# A minibinder against a helical face of a MerR family regulator

A methionine stands out on one helix of the target, a MerR family transcriptional regulator from a Planctomycetota bacterium. With the leucine beside it, it forms a hydrophobic patch next to a polar stretch of glutamine, threonine and asparagine.

Target sequence: MAEKGVTVTSPKSLVPEKRFRIGEIVQHLGIGRQTLHNYTMLGLIEPVARTRGGHRLYNEDVFKRLARIDEMKTRGMKLLEIRDAFQAEDRSSERSVEC

Starting minibinder, 91 residues: SIEAELRAVFKRLGFPELDAESYLELFEYWKIIFRKHAGDFSDQEIAKYYALFLERLKAAERAGLIPDYSKEGFKRAVRELARLAKRERAQ

Modelled complex:
């Protein structure tokens, strides 16, 4: 039998990607469920997937984003200023593909 | 105050107190989008339509639906209520 490997180049880590529903984030951080929905509606956090029933799922990066939001609010920034700051960062990262 | 009026709406609709500040913060952005589409309305007038937005979120929940919490869905809902506001002002 020939030694035949198909190298699958996967960006996924060796640790299964952890995904969180809103309720799990609430339980971990104590942030209100509807607060997290409002942040999603404003684009401050973004889901990475949806359940079959349509519930949004977030990965671990959401906790870094939530910590940044909290830090900015502690500095006196208003929610709209935080949103604008994130949009400026995202636009900078996506300059080459923006139309 | 508008804040007191909105907190009364949150309580009447059954929104947890833990979420009240978030809905007040959302109202500030809601007003900006609303004015872009409806023009010069007072905060009190806009709060009336924001209360209707909140009522629609609860109605969807009670119907067993998942409200459209996407950024696109949010903007669409504000535009719809801005159009309603303009029609009612014209009457």
């Amino acid at each position: 039998m020939a030694e035949k490997g198909v190298t699958v180049t996967s960006p996924k880590s060796l640790v299964p990607e952890k995904r969180f529903r809103i309720g799990e984030i609430v339980q971990h951080l104590g942030i209100g469920r509807q607060t997290l929905h409002n942040y999603t509606m404003l684009g401050l956090i973004e889901p990475v997937a949806r359940t079959r029933g349509g519930h949004r799922l977030y990965n671990e990066d959401v906790f870094k984003r939530l910590a940044r939001i909290d830090e900015m609010k502690t500095r006196g920034m208003k929610l709209l200023e935080i949103r604008d700051a994130f949009q400026a960062e995202d636009r900078s990262s996506e300059r080459s593909v923006e139309c | 105050s508008i804040e007191a009026e909105l907190r009364a709406v949150f309580k009447r609709l059954g929104f947890p107190e833990l979420d009240a500040e978030s809905y007040l913060e959302l109202f500030e952005y809601w007003k900006i989008i609303f004015r872009k589409h409806a023009g010069d309305f007072s905060d009190q007038e806009i709060a009336k339509y924001y209360a209707l937005f909140l009522e629609r979120l609860k109605a969807a929940e009670r119907a067993g639906l998942i409200p459209d919490y996407s950024k696109e869905g949010f903007k669409r809902a504000v535009r719809e209520l801005a159009r309603l506001a303009k029609r009612e002002r014209a009457q």

All structures and all gains or losses in binding described here come from computation, and none has been checked by experiment.

In the starting design, the binder's second helix runs from target Gly32, past Gln34, Thr35 and Asn38, to Leu42. A binder loop and the start of the fourth helix cover the methionine, target Met41. Each trial makes one or more replacements in the incumbent, the best design up to that point.

## Around target Met41 and along the fourth helix

The first trial puts histidine in place of binder Tyr69, a loop residue that rests against target His37 and Met41 and shares a backbone hydrogen bond with Met41. With histidine there, the binder is predicted to underperform the incumbent. The variant cannot be placed reliably on the target, but a smaller, more polar ring may cover the methionine less well.

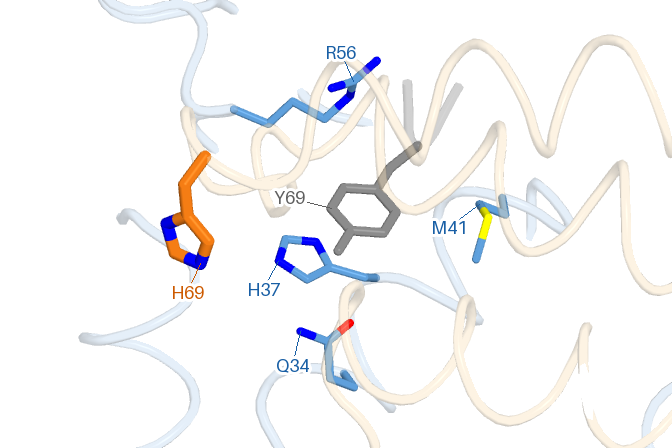
Histidine in place of binder Tyr69, laid onto the incumbent's pose near target His37 and Met41, with the old side chain gray, the new one orange and target residues blue. In every panel, a dashed line is a polar contact in that particular model; some don't hold up in repeat predictions, and the text doesn't count them.

Next comes tryptophan in place of binder Lys71, which lies in the fourth helix against target Gly43. The predicted effect is reduced target engagement. The new contacts are uncertain, though a bulky, rigid indole may fit this edge less easily than a flexible lysine.

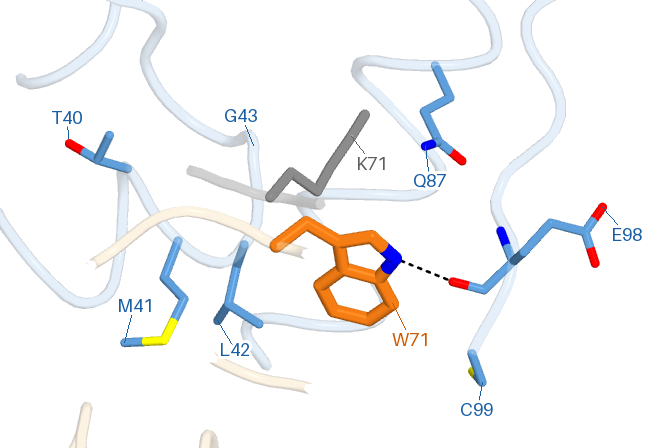
Tryptophan in place of binder Lys71, with target Thr40, Met41, Leu42 and Gly43.

The third trial combines histidine in place of binder Asp19, tyrosine in place of Glu25 and glutamate in place of Lys71. Asp19 hydrogen-bonds to target Thr35 and the backbone of Gln34 and Thr35, Glu25 forms a salt bridge with target Lys73, and Lys71 meets target Gly43. This binder is predicted to bind more weakly than the incumbent. It has no dependable pose, and although losing the acidic groups on the second helix is a plausible cost, no single replacement can be blamed.

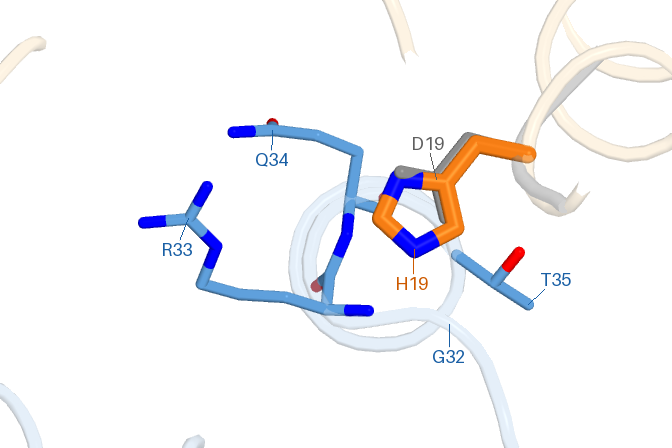
Histidine in place of binder Asp19, overlaid on the incumbent's pose beside target Gly32, Arg33, Gln34 and Thr35.

Lysine in place of binder Arg79 alters a fourth-helix position that has no lasting contact with the target. With this replacement, the binder is predicted to outperform the incumbent, and Lys79 is carried forward. The lysine makes no steady contact either, but binder Glu61 gains a hydrogen bond to target Gln34. The charge is unchanged, so the benefit may be an indirect effect on how the binder sits.

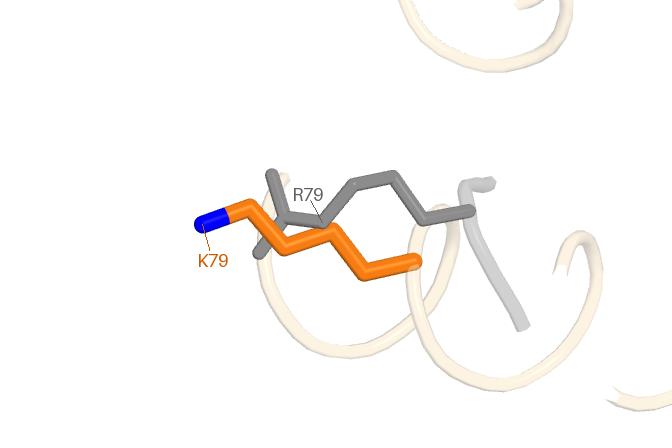
Lysine in place of binder Arg79, with no target residue near enough to draw.

## The polar stretch around target Gln34

Glutamine in place of binder Tyr23 removes a second-helix ring that hydrogen-bonds to target Gln34 and lies against Gln34 and Asn38. Computed target engagement falls far below the incumbent's. No trustworthy pose emerges, so the contacts leave the loss unexplained.

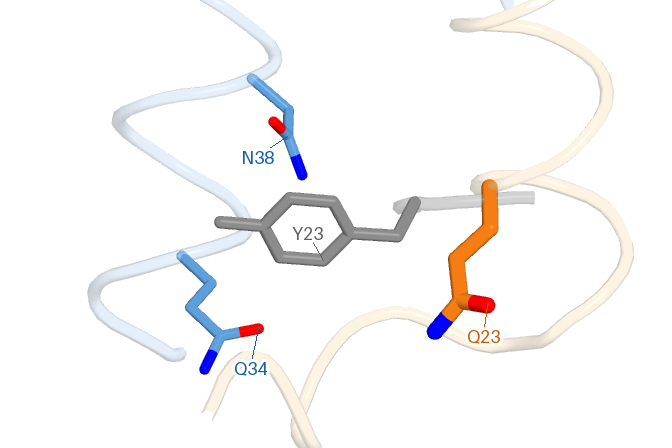
Glutamine in place of binder Tyr23, with target Gln34 and Asn38.

The next trial tests phenylalanine in place of binder Tyr69, which in this incumbent hydrogen-bonds to target Gln34 and touches His37 and Met41. This binder is predicted to bind far more weakly. Its position on the target is unresolved. Phenylalanine lacks only the hydroxyl, which suggests that this group matters, though not necessarily through the bond to Gln34.

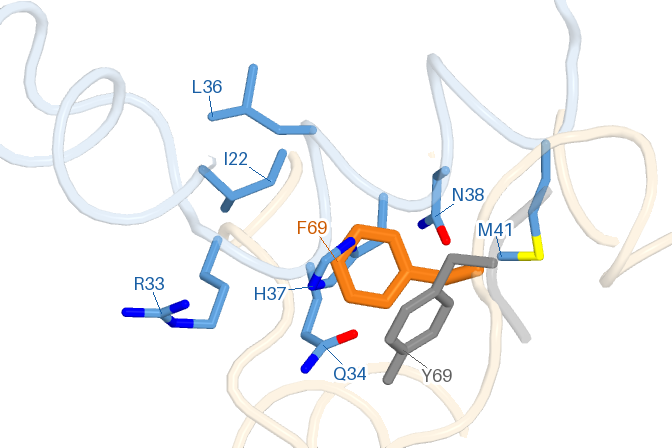
Phenylalanine in place of binder Tyr69, laid onto the incumbent's pose near target Gln34, His37, Asn38 and Met41.

Glutamine in place of binder Asp19 changes a residue that sits against target Gly32 and Gln34 and hydrogen-bonds to the side chain and backbone of Thr35. With glutamine there, the binder is expected to underperform the incumbent by a wide margin. No reliable complex is obtained. A short carboxylate suits the exposed backbone NH groups at the start of a helix, and a longer, neutral amide probably serves them poorly.

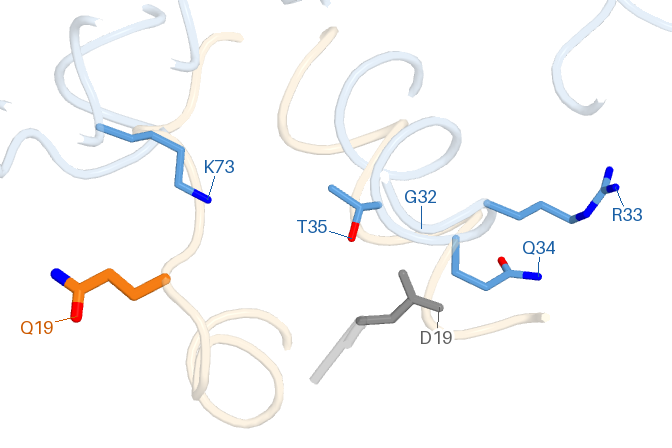
Glutamine in place of binder Asp19, overlaid on the incumbent's pose by target Gly32, Gln34 and Thr35.

Three replacements then come together: lysine in place of binder Leu18, glutamine in place of Tyr23 and threonine in place of Ile46. Leu18 touches target Gly32, Tyr23 engages target Gln34 and Asn38, and Ile46 in the third helix has no steady target contact. The predicted effect is greatly improved target engagement, and all three pass into the new incumbent.

Binder Lys18 still touches target Gly32, Gln23 hydrogen-bonds to target Asn38, and Thr46 remains without a partner on the target. Target Gln34 loses its bond to binder Glu61 and gains contact with binder Phe15. Since glutamine alone at position 23 fares badly, its value appears to depend on one or both companions, whose contributions cannot be separated.

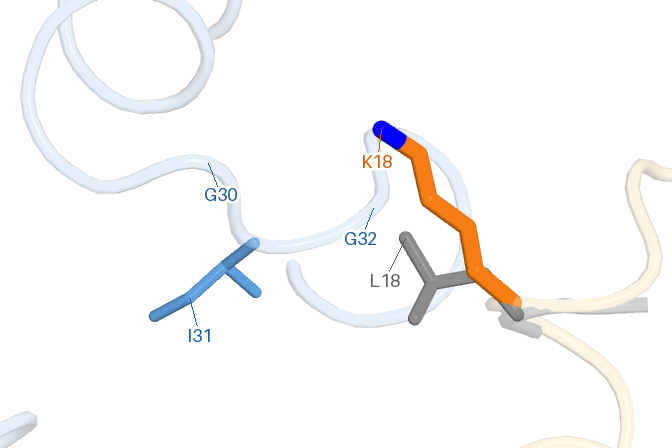
Lysine in place of binder Leu18, with target Gly30, Ile31 and Gly32.

## The Met41 and Leu42 patch and its borders

The ninth trial puts asparagine in place of binder Gln23, threonine in place of Glu25 and methionine in place of Phe74. Gln23 bonds to target Asn38, Glu25 pairs with target Lys73 and touches Leu79, and Phe74 lies on target Met41. This binder is predicted to bind far more weakly than the incumbent. Its pose is uncertain. The shorter polar side chains may fall short of their partners, or the patch may miss the flat ring.

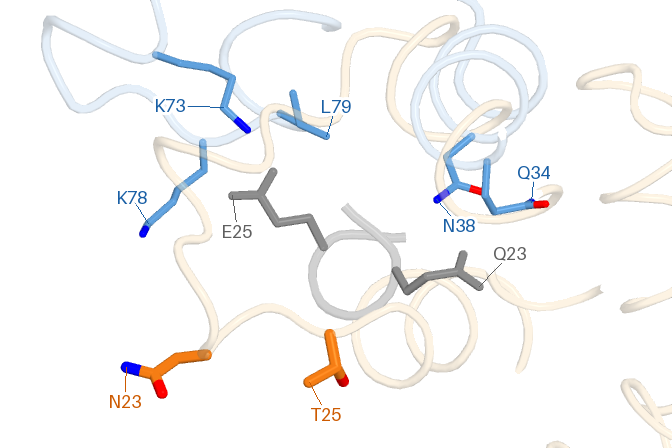
Threonine in place of binder Glu25 and asparagine in place of Gln23, laid onto the incumbent's pose near target Gln34, Asn38, Lys73 and Leu79.

Phenylalanine in place of binder Leu26 enlarges a second-helix side chain nestled against target Asn38 and Leu42. With the ring there, the binder is predicted to fall well behind the incumbent. The new contacts cannot be trusted, but a space that suits leucine may be too tight for phenylalanine.

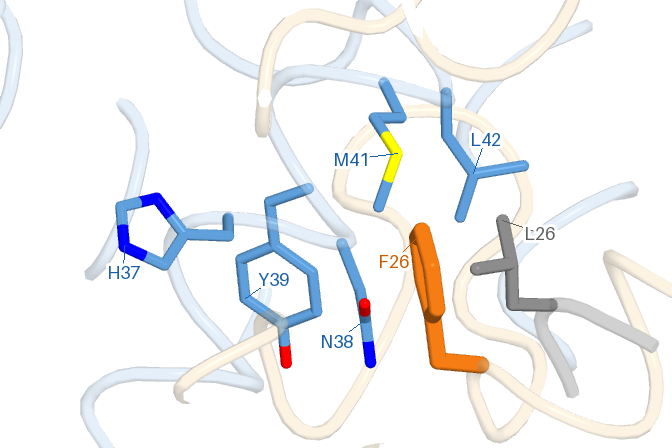
Phenylalanine in place of binder Leu26, overlaid on the incumbent's pose beside target Asn38, Met41 and Leu42.

Phenylalanine in place of binder Tyr69 is tried again, now that the tyrosine touches target His37 and Met41 and hydrogen-bonds only through its backbone, to Met41. Modelled target engagement is sharply reduced, again without a settled pose. The hydroxyl thus seems to matter even without a bond to target Gln34, for a reason the contacts do not reveal.

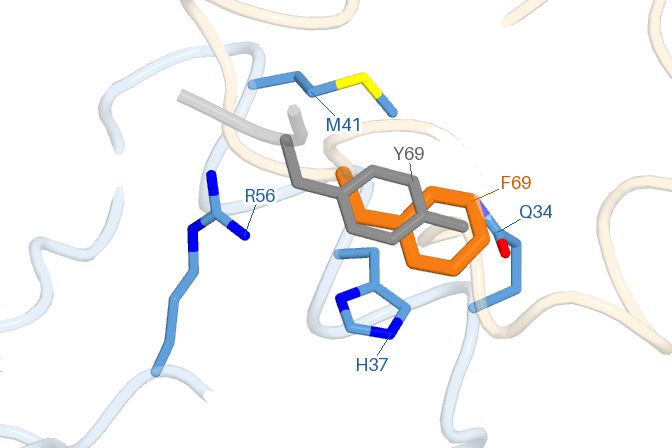
Phenylalanine in place of binder Tyr69, laid onto the incumbent's pose with target Gln34, His37, Met41 and Arg56.

## The flanks of the second helix

Tyrosine in place of binder Phe15 adds a hydroxyl to the loop residue that leans on target Gln34. This binder is predicted to bind far more weakly than the incumbent. It cannot be positioned with confidence. The hydroxyl may lack either room or a hydrogen-bonding partner.

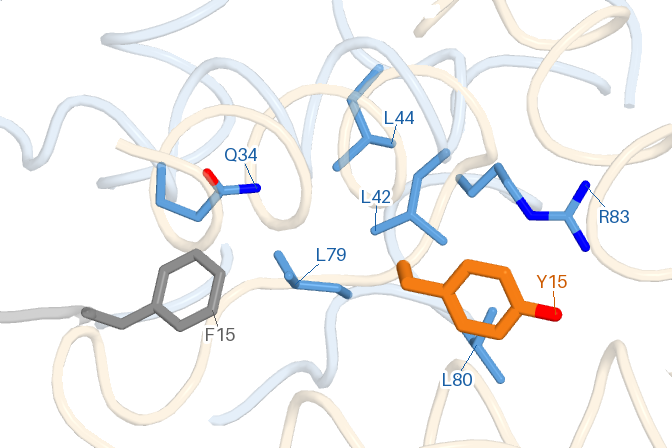
Tyrosine in place of binder Phe15, overlaid on the incumbent's pose, with target residues including Gln34, Leu42 and Leu80.

The next trial joins leucine in place of binder Lys18, histidine in place of Ser22 and glutamine in place of Pro67. Lys18 meets target Gly32, Ser22 hydrogen-bonds to target Thr35 and Asn38, and Pro67 only grazes target Arg56. With these in place, the binder is expected to underperform the incumbent badly. No clear pose results. Histidine could crowd the serine's small polar niche, but restoring the leucine or loosening the loop may also contribute.

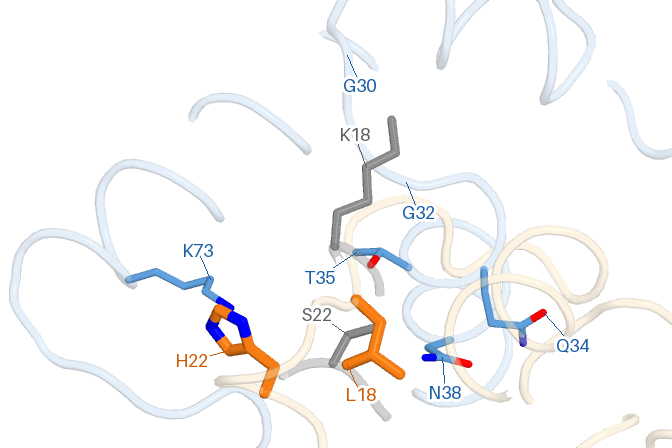
Histidine in place of binder Ser22 and leucine in place of Lys18, laid onto the incumbent's pose near target Gly32, Thr35 and Asn38.

Another combination puts glutamate in place of binder Tyr29, threonine in place of Tyr69 and isoleucine in place of Lys75. Tyr29 lies against target Leu42, Leu80 and Arg83, Tyr69 covers target His37 and Met41, and Lys75 has no lasting target contact. The predicted effect is a large drop in target engagement. The arrangement of the complex is uncertain. Removing both rings probably uncovers hydrophobic surface, though the trial isolates none of the replacements.

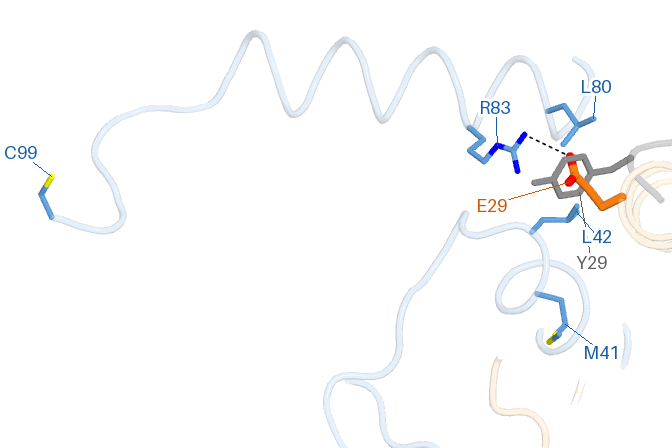
Glutamate in place of binder Tyr29, with target Met41, Leu42, Leu80 and Arg83.

Arginine in place of binder Phe15 brings a positive charge to the contact with target Gln34. This binder is predicted to bind far more weakly than the incumbent. Arg15 still touches Gln34, but the binder shifts and its Gln23 loses the hydrogen bond to target Asn38. Together with the tyrosine result, this suggests that a plain nonpolar ring here helps seat the second helix.

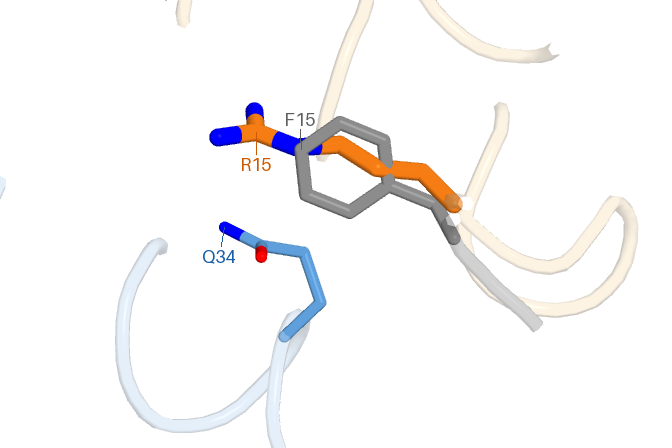
Arginine in place of binder Phe15, with target Gln34.

## The third helix and the target's central helix

Glutamate in place of binder Gln44 adds a negative charge to the third helix, at a position with no steady target contact. With this replacement, the binder is predicted to outperform the incumbent, and Glu44 is kept. The glutamate makes no steady contact itself, but binder Asp68 gains a salt bridge to target Arg50. A more negative binder may better complement the site's arginines, although any such effect is indirect.

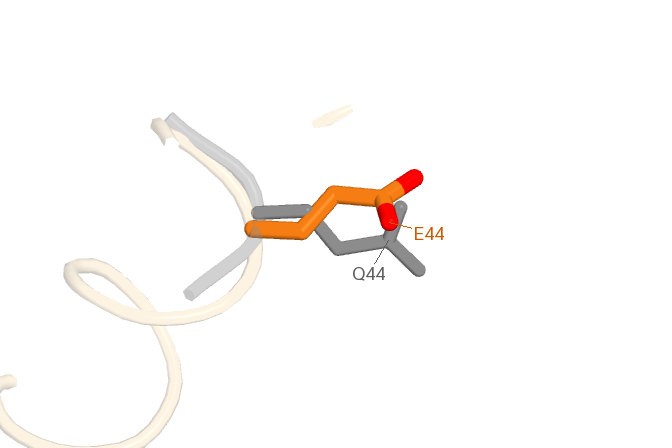
Glutamate in place of binder Gln44, with no target residue close enough to show.

Tyrosine in place of binder Asp19 is combined with tryptophan in place of Tyr69 and tyrosine in place of Phe74. Asp19 hydrogen-bonds to target Thr35, while both rings touch target Met41. Computed target engagement is far lower than the incumbent's. No reliable pose is found. Each replacement adds bulk at a contact, so crowding is plausible, as is a cost from losing the carboxylate.

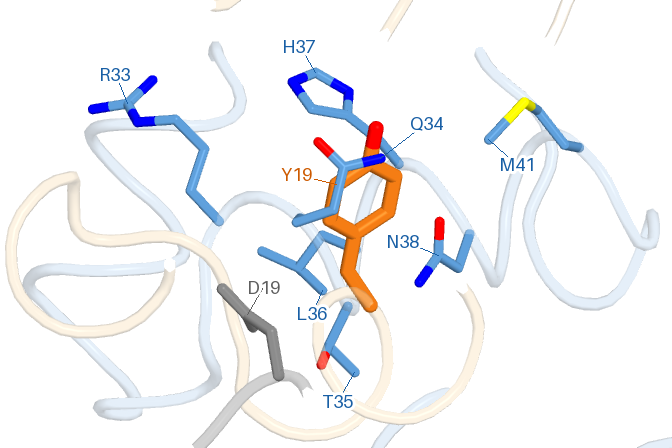
Tyrosine in place of binder Asp19, overlaid on the incumbent's pose by target Arg33, Gln34, Thr35 and Asn38.

## The whole interface

The best design overall has lysine in place of Leu18, glutamine in place of Tyr23, glutamate in place of Gln44, threonine in place of Ile46 and lysine in place of Arg79. It is predicted to bind far better than the starting design, and its interface is modelled with confidence.

Final sequence: SIEAELRAVFKRLGFPEKDAESQLELFEYWKIIFRKHAGDFSDEETAKYYALFLERLKAAERAGLIPDYSKEGFKRAVKELARLAKRERAQ

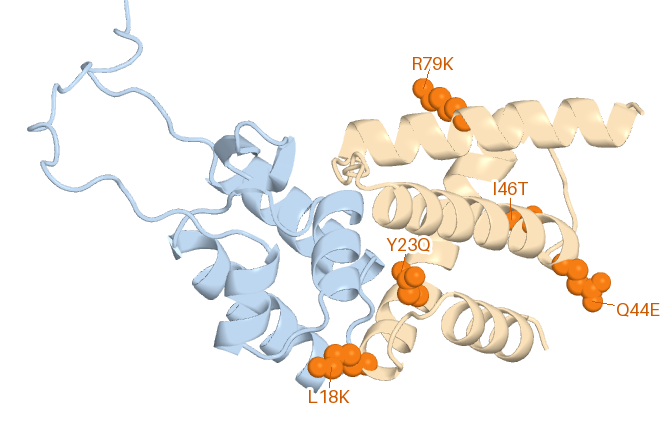
The whole final complex, with the target pale blue, the binder pale orange and the side chains that differ from the start as orange spheres.

Along the polar stretch, the predictions favor compact hydrogen-bonding side chains: binder Asp19 against target Thr35 and its backbone, and Ser22 between target Thr35 and Asn38. Binder Gln23 also reaches Asn38, but is favored only in the company of Lys18 and Thr46. Beside target Gln34, phenylalanine is preferred to tyrosine or arginine at binder position 15.

Over the hydrophobic patch, the predictions favor keeping binder Leu26 against target Met41 and Leu42, and Tyr69, hydroxyl included, on target His37 and Met41. Binder Phe74 on Met41 and Tyr29 on target Leu42, Leu80 and Arg83 complete the cover, though neither is tested alone. At the rim, the favored design sets the acidic Asp68 against target Arg50 and Arg56, Glu25 against target Lys78 and Leu79, and the flexible Lys71 by target Gly43.

The predictions argue against adding bulk at close contacts, lengthening and neutralizing binder Asp19, or exchanging aromatic rings as though they were equivalent. They are kinder to conservative replacements away from the contact surface, as at binder positions 44 and 79.